# Editing a nanobody against a bacterial DUF7455 protein

The target was a bacterial DUF7455 domain-containing protein.

Target sequence: MTTTLTAPTLSAEERCDRCGAQAYVRVLLPGGADLQFCGHHWSRHEEALRPQAEEIIDETHRLDAAPADGTDQPQN

Starting nanobody, numbered sequentially along the chain: QLQLVESGGGLVQAGGSLRLSCTASGSSALEGWFRQGPGKEREFVAYIFRDDGFTYYADSVKGRFTISRDNAKNTLYLQMNSLKSEDTAVYYCAAFVRGPNSPQVWGKGTRVTVSS

Predicted structure:
């Protein structure tokens, strides 16, 4: 079975708790706090939150994904 | 040295209101309130970020509790409205200091008892 897909943990419906844009980071804090952030607001809050986090789900690499211009699409 | 001093706890009837205060001197990036009910683990209540004042609440208190800060007085507040018996707990203010390992500083706690 080779269906071990690394699908994004954060869907397009997950929203930044600060501004409502699509979230790419989810932070689990002690006491049951569960916060979600866009890349911008994560960068603003990371210093305060990272040392306290029990788990951080960071999918900000998806912000670096440009539309593919791969070599297998010769007609452009 | 960062010190946290809570006040404002007491006995209140269900449906009532209470405001907790915490004097929080020193430099911190994030401040908040936690609580621990009888026989329970300590749980998150609310956070406020020092840099932009953004607040975040536990689902169980959202809409009833308001965290705020008076920077001129270095005082953190928790306004608790529509209190329920399940809100009975020792409430702690906390501050998270900038630096390696981000040391946590906790107050001694103030007891809130909600009678039905």

All structures and binding outcomes described here were computed, and none was measured in an experiment.

## Trial 1

The starting nanobody, the first reference, received three edits: A to V at position 29, D to N at position 52 and Y to F at position 56. Predicted affinity decreased, so the reference stood.

In the reference, binder A29 lay against target A48. Binder D52 formed salt bridges with target R18 and R44, and binder Y56 hydrogen-bonded to the backbone of target D34. The variant could not be placed reliably, but losing the aspartate's charge or the tyrosine's hydroxyl is a plausible cause.

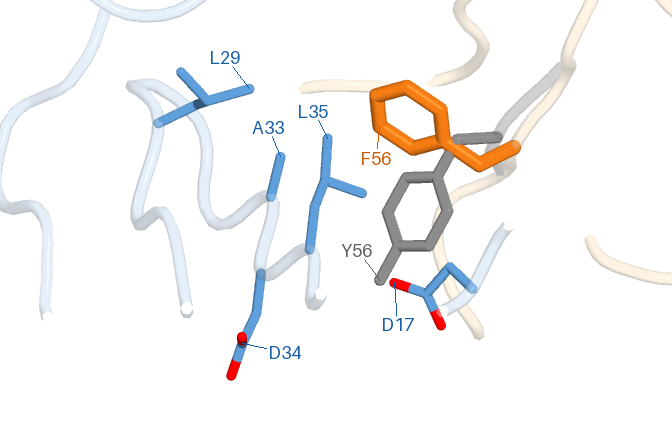
Y to F at position 56, overlaid on the reference pose, with the old side chain gray, the new one orange and target D17, D34 and L35 among the blue residues. Only one of the repeated predictions is pictured each time, with dashes for its possible hydrogen bonds; the text counts only contacts that most of the models share.

## Trial 2

The edits were E to M at position 31, F to W at position 54 and F to W at position 96. This variant was predicted to bind more tightly and became the reference.

Binder F54 had rested against target D17, R18 and H45. The larger tryptophan kept those neighbors and reached target L35 and F37, suggesting better burial of a hydrophobic patch. Binder position 96 still met target Q52, position 31 had no consistent partner, and binder S102 lost a backbone hydrogen bond to target Q52. No edit was isolated, although only W54 gained contacts.

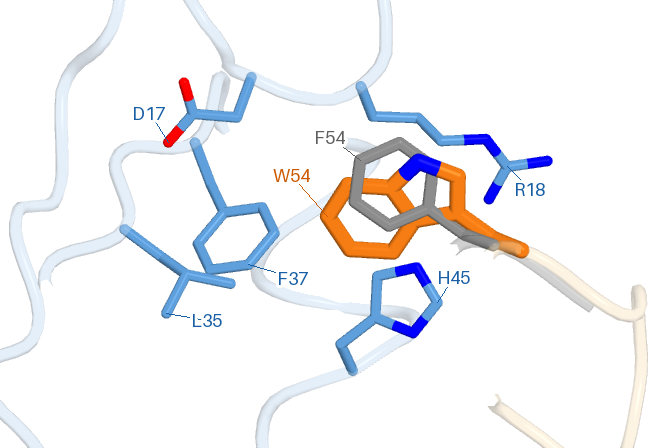
F to W at position 54, with target D17, R18, L35, F37 and H45.

## Trial 3

Two edits were reversed: W to F at position 54 and W to F at position 96. The modelled interaction got weaker, and both tryptophans were retained.

The variant, which differed from the start only by M31, had no dependable pose. At least one tryptophan therefore seemed to matter, and the reach of binder W54 to target L35 and F37 made it the likelier candidate.

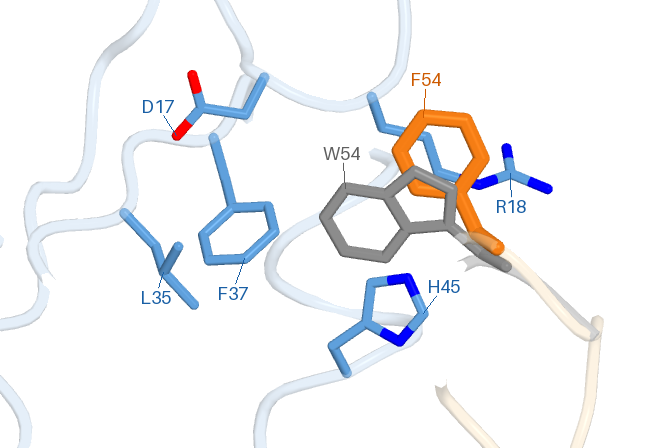
W to F at position 54, beside target D17, R18, L35, F37 and H45.

## Trial 4

D to E at position 52 was paired with S to F at position 102. The pair was predicted to be severely damaging and was dropped.

Binder D52 had bridged target R18 and R44, while binder S102 touched target P51. No reliable complex emerged. Glutamate keeps the charge, but its extra methylene may have misaligned the salt bridges. Alternatively, phenylalanine may have crowded the proline.

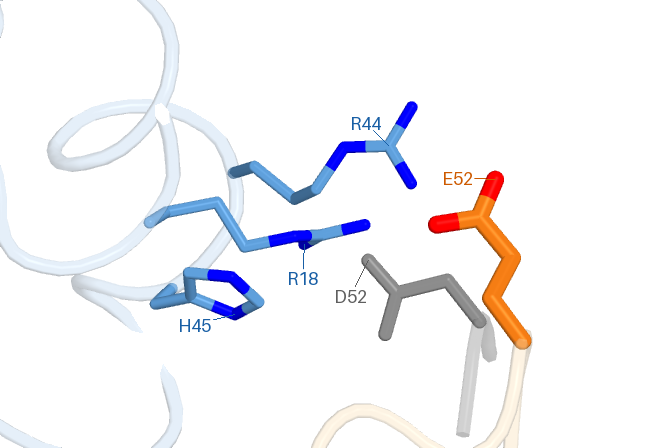
D to E at position 52, overlaid on the reference pose, with target R18, R44 and H45.

## Trial 5

This trial combined A to F at position 29, Y to F at position 47 and Y to L at position 56. Predicted affinity decreased sharply, leaving the reference unchanged.

In this reference, binder A29 had no consistent partner. Binder Y47 met target L29 and hydrogen-bonded to target Q52, while binder Y56 lay on target D17 and L35 and bonded to the D34 backbone. The variant's placement was uncertain, but neither tyrosine's replacement could supply a side-chain hydrogen bond.

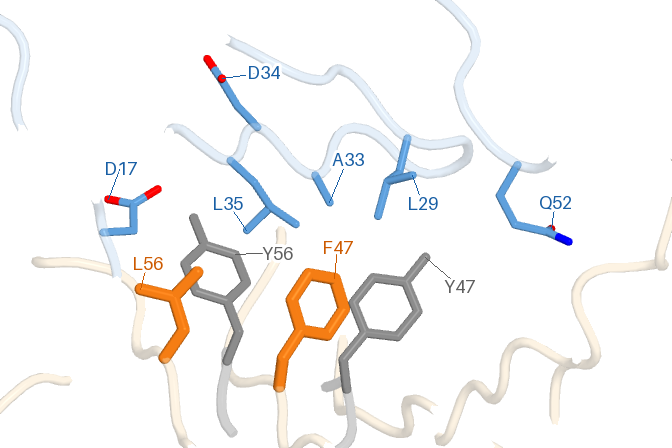
Y to F at position 47 and Y to L at position 56, near target D17, L29, D34, L35 and Q52.

## Trial 6

The edits were W to F at position 54, S to G at position 102 and P to G at position 103. The variant was predicted to bind more weakly and was set aside.

The smaller ring kept target D17, R18 and F37 but lost L35 and H45. Binder position 102 let go of target P51, and position 103 remained unengaged. A hydrogen bond regained between binder D52 and target H45 apparently did not compensate. Adjacent glycines may also have made the loop costlier to order.

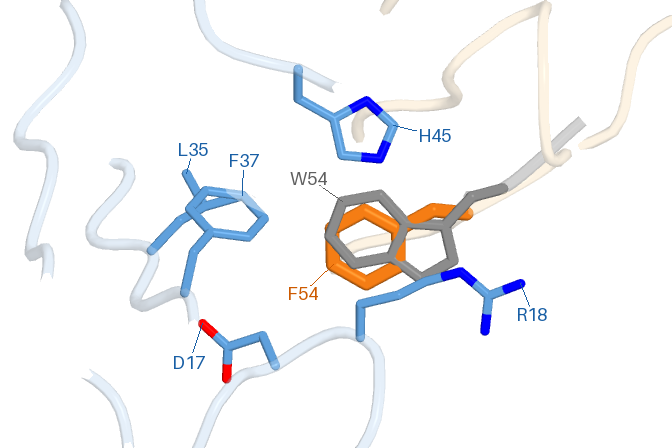
W to F at position 54, among target D17, R18, L35, F37 and H45.

## Trial 7

D to N at position 51 accompanied W to F at position 96. Predicted affinity increased, and both edits entered the reference.

Binder D51 had lacked a steady partner, whereas N51 hydrogen-bonded to the backbone of target R44. An amide can donate a hydrogen bond where a carboxylate cannot, which may explain the gain, although the edits were not separated. Either ring at position 96 met target Q52, and binder F49 gained contact with target A48.

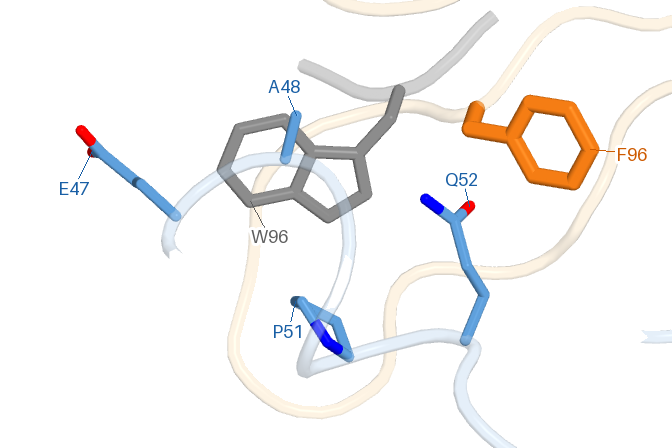
W to F at position 96, with target E47, A48, P51 and Q52.

## Trial 8

The variant carried Y to F at position 47, Y to F at position 56 and S to R at position 102. Its modelled interaction got much weaker, and no edit was kept.

There was no trustworthy pose to inspect. Binder Y47 had contacted target L29, Y56 had bonded to the target D34 backbone, and S102 had only grazed target P51. Removing the hydroxyls was a plausible cost, but the bulky, charged arginine could also have contributed.

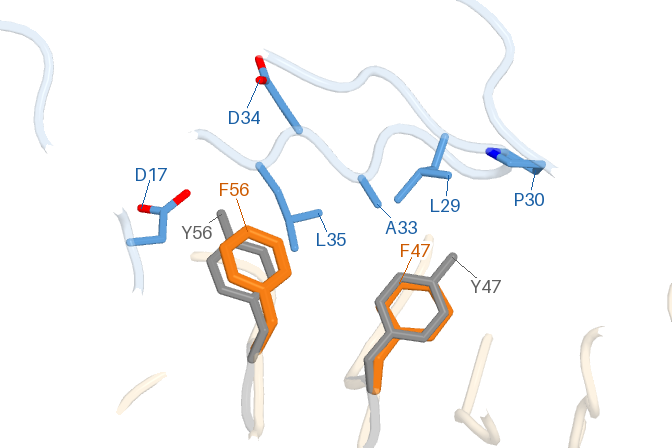
Y to F at positions 47 and 56, overlaid on the reference pose, with target D17, L29, D34 and L35.

## Trial 9

The edits were N to D at position 51, W to F at position 54 and F to G at position 96. Together they were predicted to be highly damaging, so the reference stood.

The variant's binding mode was unresolved, but each edit threatened a contact. Aspartate could not donate to the target R44 backbone, phenylalanine offered less surface to the patch around target L35, and glycine left no side chain against target Q52.

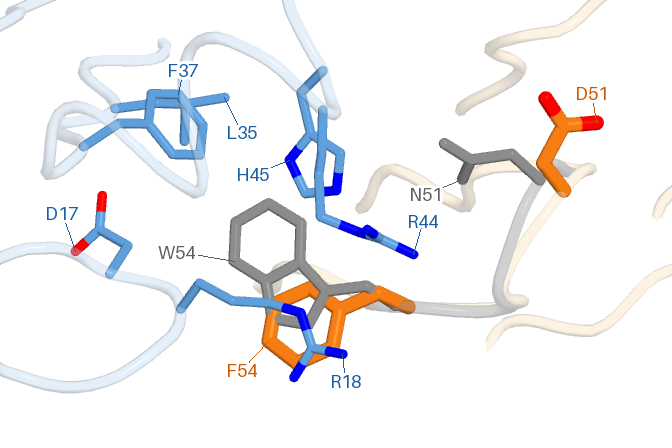
W to F at position 54 and N to D at position 51, near target R18, L35, F37, R44 and H45.

## Trial 10

W to F at position 54 was combined with S to G at position 102 and Q to A at position 104. Predicted affinity fell steeply, and the variant was discarded.

In the reference, binder S102 brushed target P51 and binder Q104 rested on target P30, both modest contacts beside those of W54. Shrinking that ring was the leading suspect, though no reliable structure was available to support this.

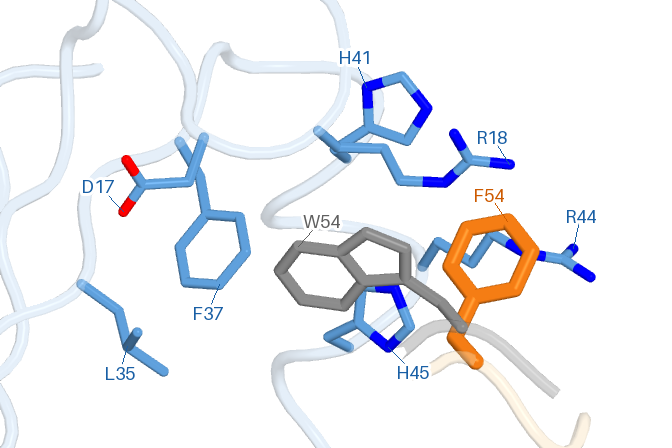
W to F at position 54, with target D17, R18, L35, F37, H41, R44 and H45.

## Trial 11

This trial introduced L to W at position 30, F to L at position 96 and Q to I at position 104. The variant was predicted to bind far more weakly and was not carried forward.

Binder L30 had skimmed target A48, L49 and Q52, with binder F96 also against Q52 and binder Q104 against target P30. The new contacts could not be established. Tryptophan may have been too large beside this target helix, or leucine a poor substitute for a flat ring.

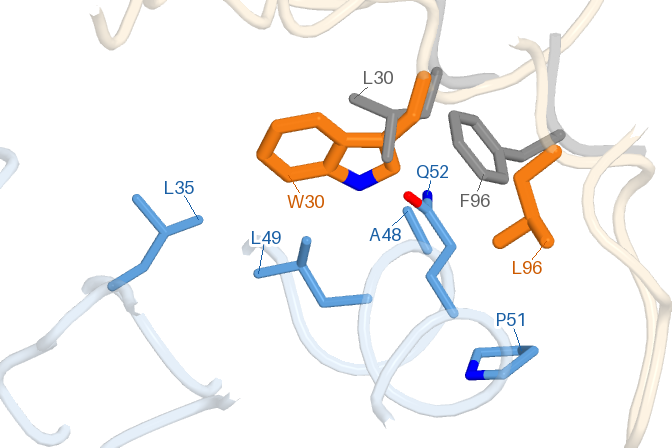
L to W at position 30 and F to L at position 96, near target A48, L49, P51 and Q52.

## Trial 12

A to M at position 29 was paired with Q to A at position 104. The modelled interaction got stronger, making this variant the reference.

Binder A29 had scarcely reached target A48, whereas the longer, flexible methionine lay against both E47 and A48 of the target helix. Binder position 104 gave up its contact with target P30. The added helix packing probably outweighed that loss, although alanine may have helped in its own right.

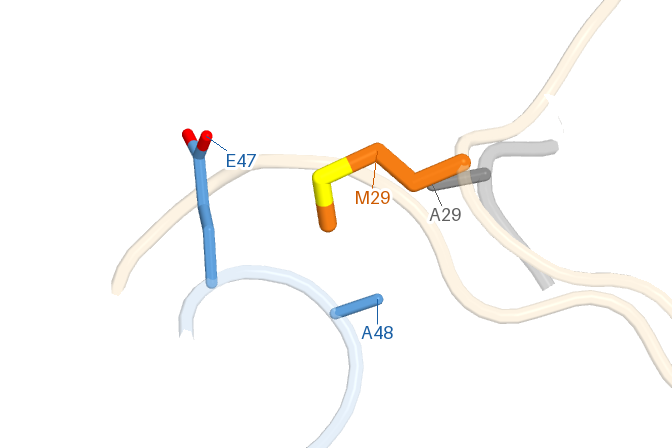
A to M at position 29, with target E47 and A48.

## Trial 13

The edits were F to L at position 49, N to T at position 51 and F to N at position 96. A large decrease in predicted affinity followed, and the reference was kept.

All three original residues had engaged one target helix: binder F49 at H45, A48 and L49, binder N51 at the R44 backbone, and binder F96 at Q52. The variant found no convincing pose, perhaps because its smaller side chains no longer reached that surface.

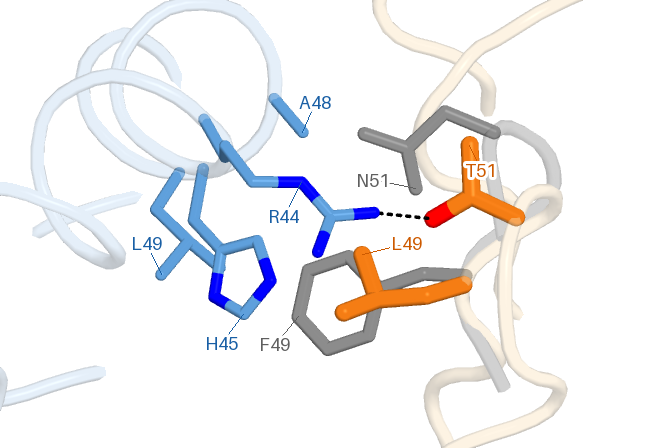
F to L at position 49 and N to T at position 51, with target R44, H45, A48 and L49.

## Trial 14

M to G at position 29 came with F to W at position 96. The combination was predicted to be damaging, and neither edit was retained.

Glycine lost target E47 and only brushed target A48, while tryptophan met target Q52 just as phenylalanine had. The likeliest reading is that the methionine's packing was missed and the larger ring found no new partner to offset it.

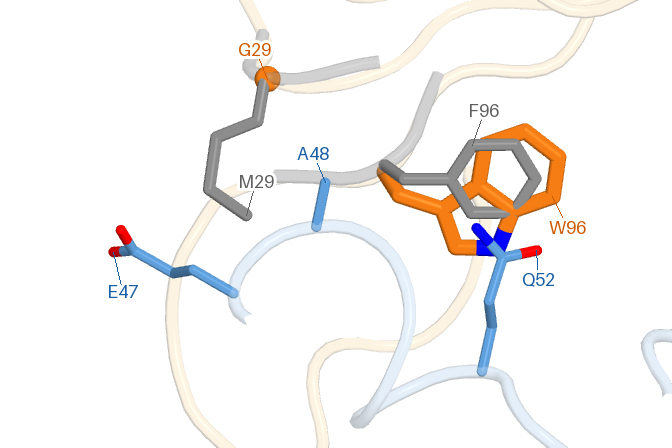
M to G at position 29 and F to W at position 96, with target E47, A48 and Q52.

## Trial 15

The variant carried M to R at position 29 and Y to F at position 47. It was predicted to bind much more weakly, so the reference stood.

Binder M29 had lain against target E47 and A48, and binder Y47 against target L29. Arginine might have paired with target E47, but no credible pose supported that. Every variant with binder F47 had fared very poorly, always alongside other edits. Y47 made no hydrogen bond to the target in this reference, so the contacts did not explain that pattern.

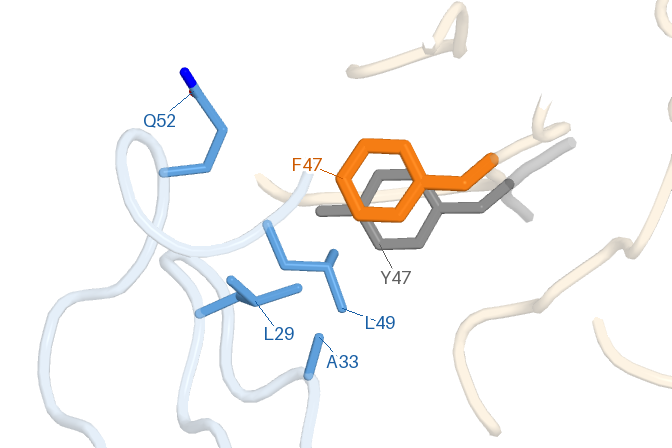
Y to F at position 47, with target L29, A33, L49 and Q52.

## Trial 16

The edits were M to L at position 29, W to F at position 54 and F to G at position 96. The modelled interaction got far weaker, and the edits were rejected.

The variant could not be positioned with confidence. As in trial 9, it shrank the ring covering target L35 and F37 and removed the one against target Q52. Those likely losses obscured whether leucine could replace methionine at target E47 and A48.

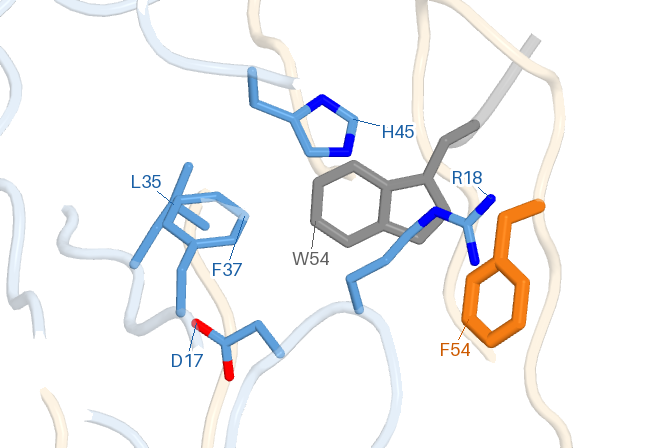
W to F at position 54, alongside target D17, R18, L35, F37 and H45.

## The final design

The best design came from trial 12. It differed from the start by M29, M31, N51, W54 and A104 and was predicted to bind far more tightly, with moderate confidence in its modelled interface.

Final sequence: QLQLVESGGGLVQAGGSLRLSCTASGSSMLMGWFRQGPGKEREFVAYIFRNDGWTYYADSVKGRFTISRDNAKNTLYLQMNSLKSEDTAVYYCAAFVRGPNSPAVWGKGTRVTVSS

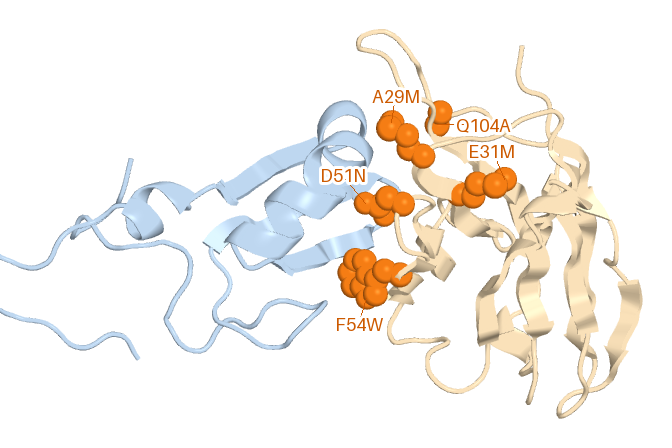
The final complex, with the target pale blue, the binder pale orange and side chains that differ from the start as orange spheres.

## What this target wants from a binder

Because edits came in groups, preferences at single positions are inferences. The predictions favored tryptophan at binder position 54, spanning target D17, R18, L35, F37 and H45. Around it they favored precise polar partners: aspartate at 52 for target R18 and R44, asparagine at 51 for the target R44 backbone, and tyrosine at 56 for the target D34 backbone.

Along the target helix from H45 to Q52, they favored nonpolar cover from binder M29, L30 and F49 and an aromatic ring at 96, where phenylalanine sufficed. Tyrosine was preferred at binder position 47, against target L29. Two unedited binder residues completed the interface: F44 made a backbone hydrogen bond with target G31, and R98 formed a salt bridge with target E47. Binder positions 31 and 104 made no steady contact in the final design.

The predictions disfavored variants that shrank binder W54 or F49, enlarged L30, neutralized or lengthened D52, removed the hydroxyl of Y47 or Y56, or left position 96 without a ring.